# Swaps in a minibinder for ATP synthase subunit F

The target is A0 subunit F of the A0A1-type ATP synthase from sulfur-oxidizing symbionts.

Target sequence: MQSEVLFIGDEVTAAGFRLAGVTVMTPEKEKLNEVLAQVCEHASLILVTAEFIESLDSQLQQEYMMKVSPMIVVIADINNGVPVTDLAVQVRRTLGILE

Starting binder: SYARLKEAVAISIAGIISAPSKEERRKLAEEMVDLFEEVLDDVDDDDEDSRKLIERAIEVYKFLANN

The two are predicted to dock like this:
Amino acid sequence: MQSEVLFIGDEVTAAGFRLAGVTVMTPEKEKLNEVLAQVCEHASLILVTAEFIESLDSQLQQEYMMKVSPMIVVIADINNGVPVTDLAVQVRRTLGILE
Amino acid sequence: SYARLKEAVAISIAGIISAPSKEERRKLAEEMVDLFEEVLDDVDDDDEDSRKLIERAIEVYKFLANN
Repeated sequence: MQSEVLFIGDEVTAAGFRLAGVTVMTPEKEKLNEVLAQVCEHASLILVTAEFIESLDSQLQQEYMMKVSPMIVVIADINNGVPVTDLAVQVRRTLGILE
Repeated sequence: SYARLKEAVAISIAGIISAPSKEERRKLAEEMVDLFEEVLDDVDDDDEDSRKLIERAIEVYKFLANN
């Protein structure tokens, strides 16, 4: 059974995820906390844009970022391409893998 | 650390969905499967949270590779 992965953010960013077959929601920012409360019961991984997560009170931001289940991952805006042309290299650097 | 894993997952998914074509998306997604399977081998058996995150991420990459 495939785990439920959910994206929450603006329509422009959501379009890319939707094309890839990820379930997306594009609520008003003011409704983000309500949406998160509802989907945390069902999702195993939630992807949320930085712009949306920053709309929450800072205490709520900390609470969601500390959650282990569901896993909440903040997606940064990637409008400008990073000069690094190899995704694997960038991911290894983020993980701290030296080889 | 778990925080670095979450960041790495975010970067990888964003990179895969930003691919200019379905073929490129599949190639990147398959590359991430291989990478994260290596990472999973290095994670302690008793670090259940990290192992679950990596396993979920691998499921996502496989889904993206086929869609």

All structures and binding outcomes here are computed predictions, not measurements.

## Helices 1 and 3 of the binder

How does K6F affect the binder's predicted binding strength?

It decreases. Binder K6 hydrogen-bonds to the backbone of target M65 and I72, whereas the F6 design cannot be placed reliably. A wholly nonpolar side chain may suit these polar backbone groups poorly. The starting design stays.

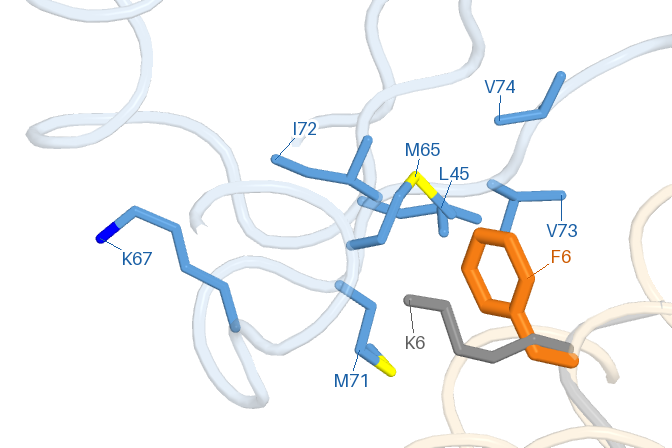
K6F, overlaid on the earlier pose near target M65 and I72, with the old side chain gray, the new one orange and target residues blue. Dashes in these pictures mark polar contacts in a single prediction; a bond that most other predictions lack is treated as absent in the text.

Does R56H/L64Y strengthen predicted binding?

No, it stays about the same, and neither swap is kept. The binder shifts: position 56 leaves target S3 and M71 for A20, while Y64 rests against target G16. New contacts from binder S18 and P20 may offset the losses.

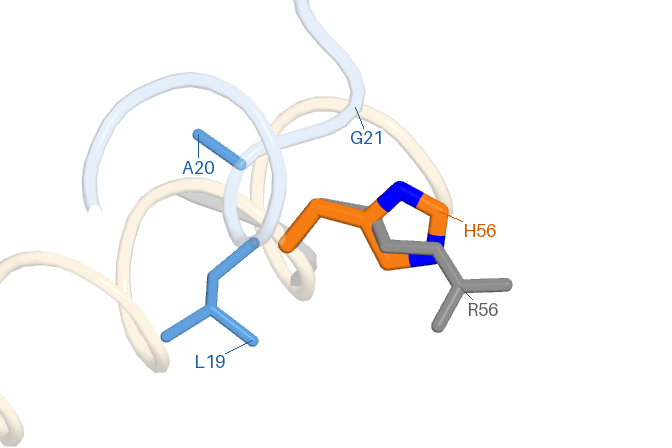
R56H near target L19, A20 and G21, with the old binder overlaid on the new pose.

Does F63K/L64F give the target a stronger partner than the starting design?

Yes, a stronger partner is predicted, and both swaps carry forward. K63 reaches target A20 and V22 as well as G21. Where L64 only grazes the surface, F64 lies against target G16, F17 and A20. Its broad ring plausibly covers this nonpolar patch better, though either swap could be responsible.

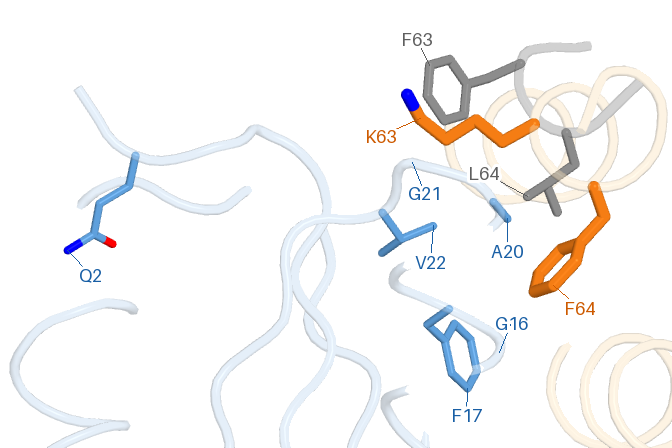
F63K/L64F beside target G16, F17, A20, G21 and V22.

Does A14S make a better or a worse binder?

A better one, by prediction, so it is kept. Binder A14 merely brushes target I75, while S14 hydrogen-bonds to the backbone of target A76. The hydroxyl probably helps by supplying a polar partner with little added bulk.

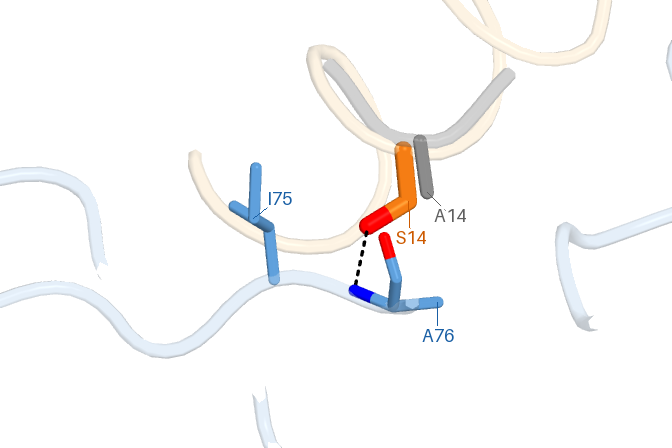
A14S beside target I75 and A76.

What does L5F/K6L/G15M/F64S do to predicted binding strength?

It falls sharply, and the swaps are dropped. No dependable pose emerges. Losing binder K6's polar tip or F64's packing against target F17 and A20 could hurt, as could added bulk at binder positions 5 and 15, but these effects cannot be separated.

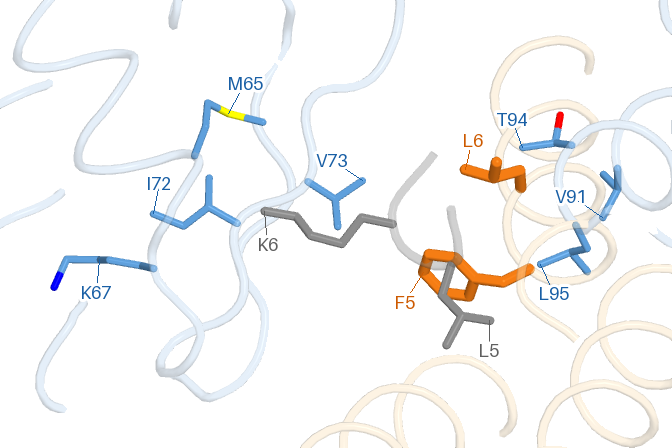
K6L and L5F, overlaid on the earlier pose near target M65, I72 and L95.

## Along the target's strands and nearby loops

Does S14K/M32I/R56M strengthen binding?

No, predicted binding weakens, so the best design so far stands. K14 loses serine's hydrogen bond to target A76, and M56 loses arginine's to target S44. I32 still meets target L87 and A88. Binder E31 also approaches the like-charged target D86. These changes may outweigh a new salt bridge between binder E38 and target R92.

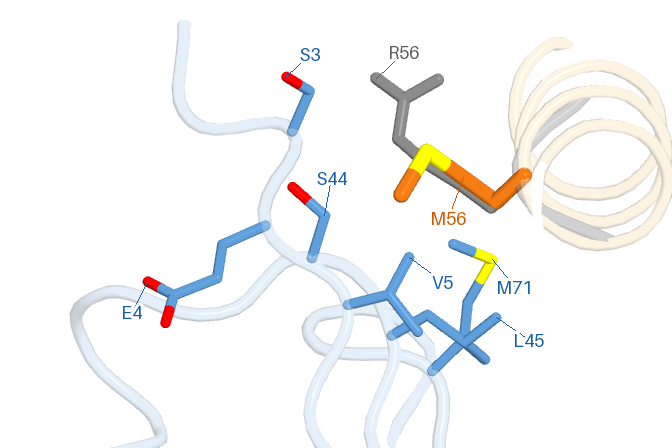
R56M among target S3, S44, L45 and M71.

Does A3Q/R56L give the target a stronger partner than the best design so far?

Yes, it is predicted to, and both swaps are kept. L56 gives up the hydrogen bond to target S44 but nestles against E4, V5, S44 and L45. Q3 only skims target M65. Leucine may suit the nonpolar strand residues, although its contribution is not isolated.

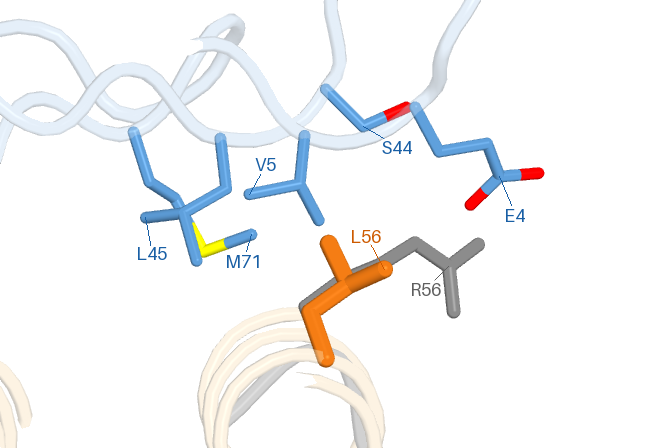
R56L among target E4, V5, S44 and L45.

Is the binder better or worse with A10G/S12A?

Neither: predicted binding is comparable, and the pair is set aside. Before and after, position 10 barely reaches target V73 and V74, and position 12 barely reaches target L87 and V91. Exchanging small residues at such light contacts seems to matter little.

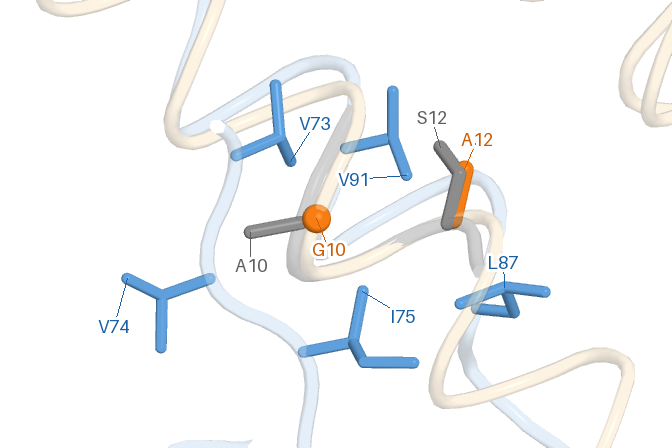
A10G/S12A near target V73, V74, I75, L87 and V91.

How does Y2L/A10G/K52R/K62R affect predicted binding strength?

It increases, and all four swaps carry forward. L2 keeps target M71 but loses V68, R52 loses lysine's salt bridge to target E4, G10 touches only lightly, and R62 has no lasting contact. These changes do not explain the gain. Adjustments elsewhere may contribute: binder K6 moves a hydrogen bond from target I72 to K67, and binder L53 meets target L45.

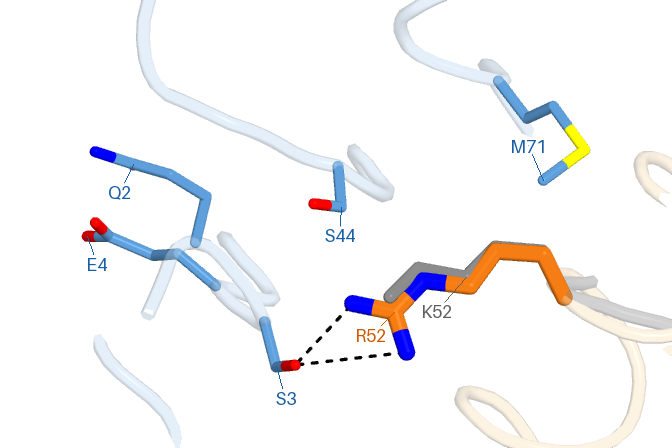
K52R near target E4, S44 and M71.

Does R25A/V43T/E59K strengthen binding?

Yes, modelled binding strengthens, making this the best design so far. Positions 25 and 43 have no stable target contact before or after. Neither does E59, but K59 forms a salt bridge with target E4. Pairing opposite charges is the likeliest explanation, though E59K is not tested alone.

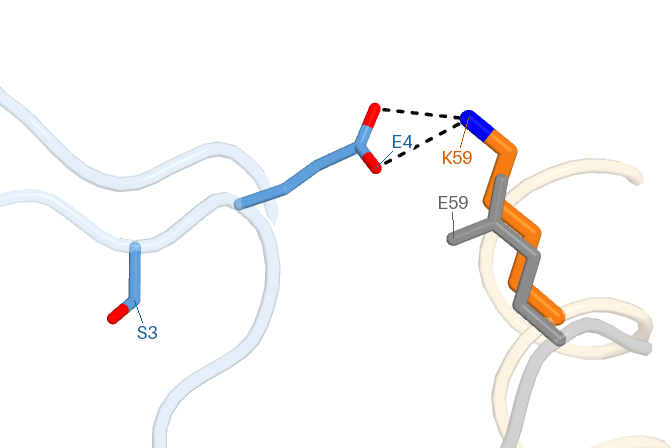
E59K beside target S3 and E4.

Does R52N give the target a stronger partner?

No, an equivalent one is predicted, and R52 stays. Arginine only brushes target S44 and asparagine makes no persistent contact, so there is apparently little to lose.

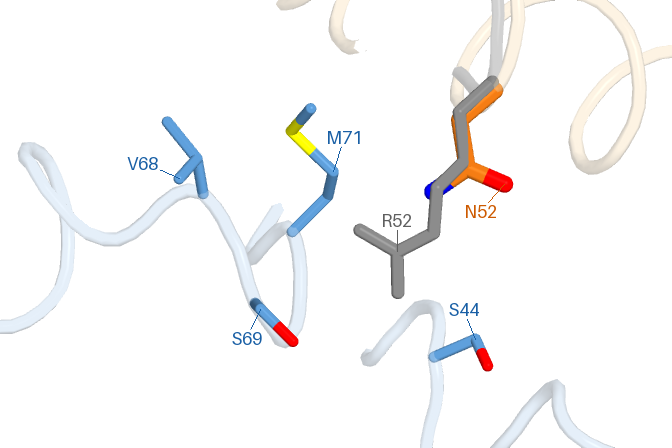
R52N near target S44, V68 and M71.

## Helix 1 and the tip of helix 3

Does K63T make a better or a worse binder?

A worse one, by prediction, so K63 stays. Lysine lightly spans target A20, G21 and V22, whereas threonine settles against A20 alone. A short, branched side chain may fit less well, but the contacts offer no clear explanation.

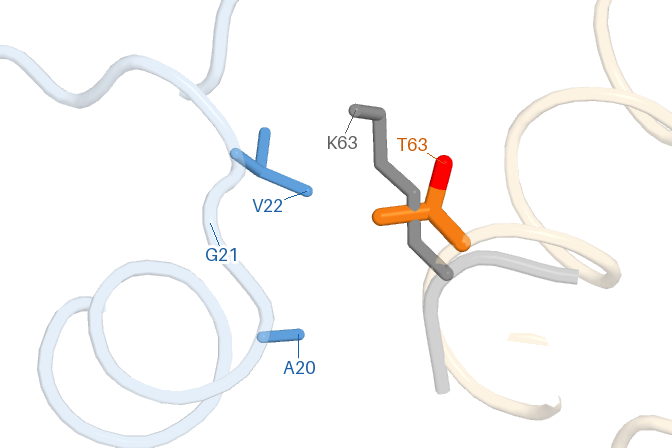
K63T beside target A20, G21 and V22.

What is the impact of K6Y/I13L on predicted binding strength?

It is essentially unaffected, and neither swap is kept. Y6 loses lysine's hydrogen bonds to target M65 and K67 but adds packing against I72. L13 keeps target L47 and I75 while losing F17. The gains and losses may cancel.

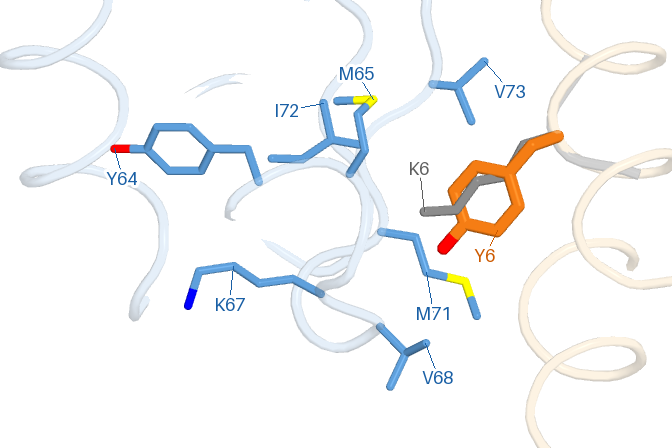
K6Y among target M65, K67, M71, I72 and V73.

Does L5Y strengthen binding?

No, computed binding stays about the same, and L5 remains. The larger tyrosine presses against target L95, which leucine only grazes, but the closer contact brings no evident benefit.

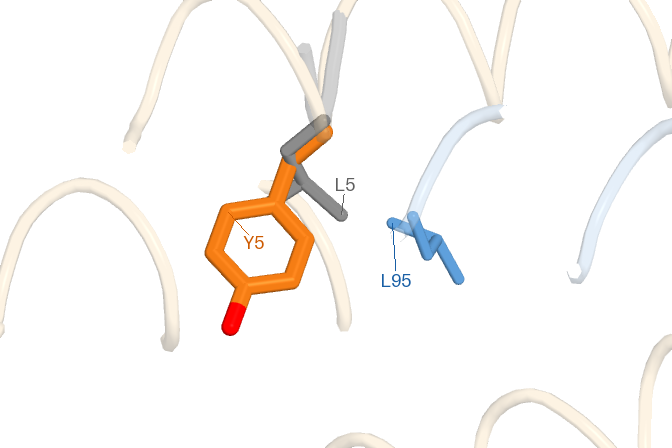
L5Y beside target L95.

Does A8I/I13M/E38Y/K63Q give the target a stronger partner?

No, a weaker one is predicted, and the swaps are discarded. I8 adds target V91, M13 keeps isoleucine's partners, Y38 reaches target I97, and Q63 hydrogen-bonds to the backbone of target A20 and G21. Meanwhile, binder K6 loses target K67 and M71, and binder E7 loses target T94. Extra bulk may disturb the fit, but no single swap can be blamed.

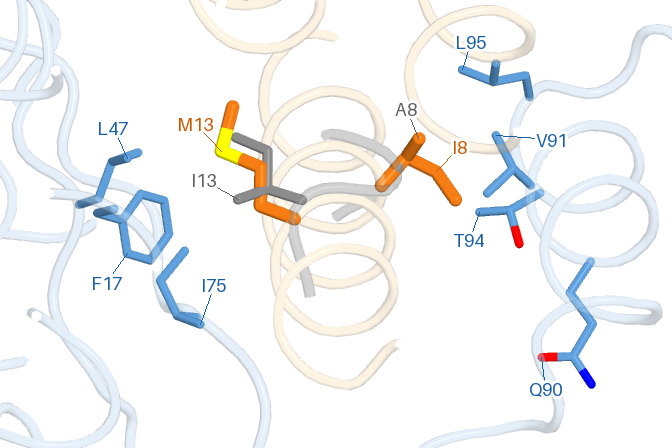
I13M and A8I near target F17, L47, I75, V91, T94 and L95.

Is the binder better or worse with S18L?

Neither: it is predicted to be comparable, so S18 stays. Serine has no lasting contact, while leucine lies against target G81 and V82. Covering this loop may bury too little nonpolar surface to matter.

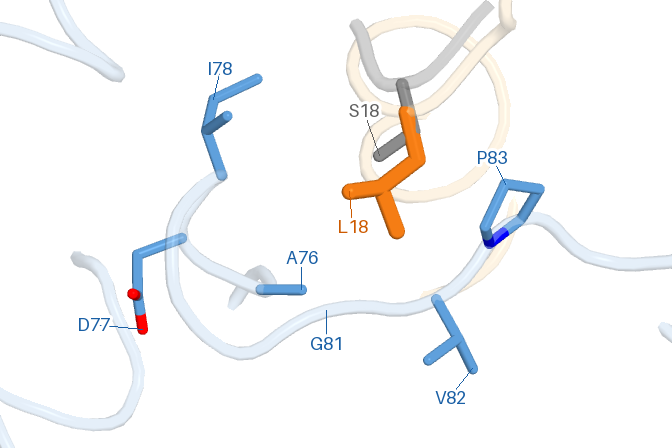
S18L near target I78, G81, V82 and P83.

How does L2F/R4K/E48T affect predicted binding strength?

It hardly changes, and the swaps are not kept. F2 meets target M71 as leucine does, and position 48 remains without a steady partner. K4 loses arginine's hydrogen bond to the backbone of target T94, suggesting that this bond is dispensable or compensated for.

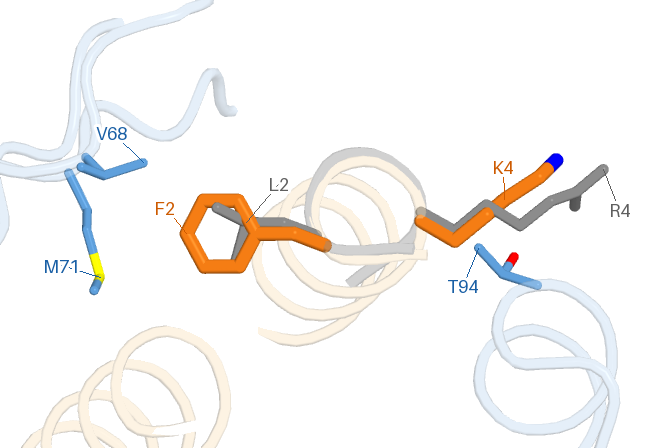
L2F and R4K near target V68, M71 and T94.

Does Q3G/R52K/K63M strengthen binding?

No, modelled binding is about the same, and the best design so far stands. Positions 3 and 52 make little or no contact either way. M63 rests on target G21 and V22, where its long, flexible chain may stand in for lysine's.

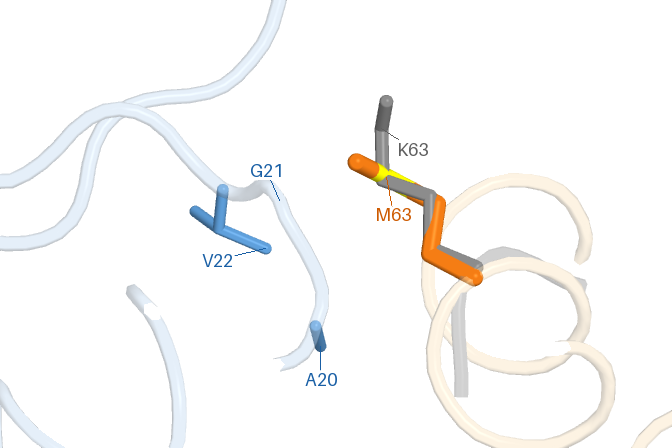
K63M beside target A20, G21 and V22.

Does K6Y alone give the target a stronger partner?

No, an equivalent one is predicted, so K6 stays. Y6 loses the hydrogen bond to target M65 but keeps one to K67 and lies against M71, I72 and V73. Given the setback with K6F, tyrosine's hydroxyl may make the ring tolerable, although the two designs also differ elsewhere.

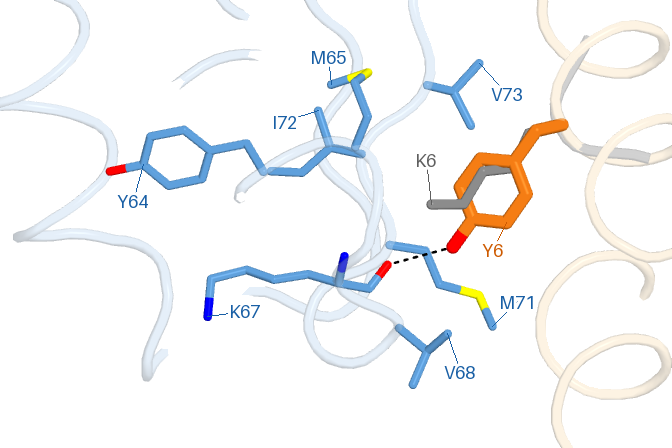
K6Y near target M65, K67, M71, I72 and V73.

## What the target wants from a binder

The best design overall carries Y2L/A3Q/A10G/A14S/R25A/V43T/K52R/R56L/E59K/K62R/F63K/L64F. It has a confidently modelled interface and is predicted to bind far better than the starting design.

Its sequence: SLQRLKEAVGISISGIISAPSKEEARKLAEEMVDLFEEVLDDTDDDDEDSRRLIELAIKVYRKFANN

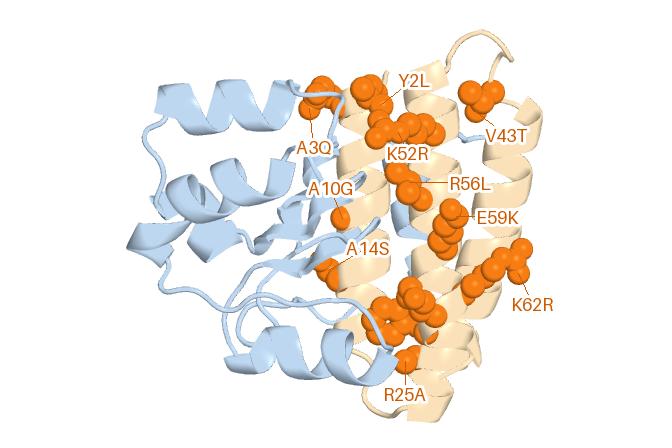
The whole complex, with the target pale blue, the binder pale orange and side chains that differ from the start as orange spheres.

The predictions favor a broad nonpolar face across all three helices. Binder I13, I17 and aromatic F64 gather around target F17. Binder A8, I11, L28, M32, L35 and F36 cover the target helix from L87 to L95. Aliphatic L53, L56 and V60 on the binder meet target M71, L45 and V5.

They also favor a few well-placed polar groups: a small hydroxyl at 14 for the backbone of target A76, lysine or tyrosine at 6, and probably a positive charge at 59 opposite target E4. Only A14S shows a gain on its own, while support for L56, K59 and F64 comes from combined swaps.

The predictions argue against phenylalanine at 6 and threonine at 63 and, less certainly, against a long side chain at 14 or a small polar one at 64. Extra contact alone, as with larger residues at 5 or 18, brings no predicted gain.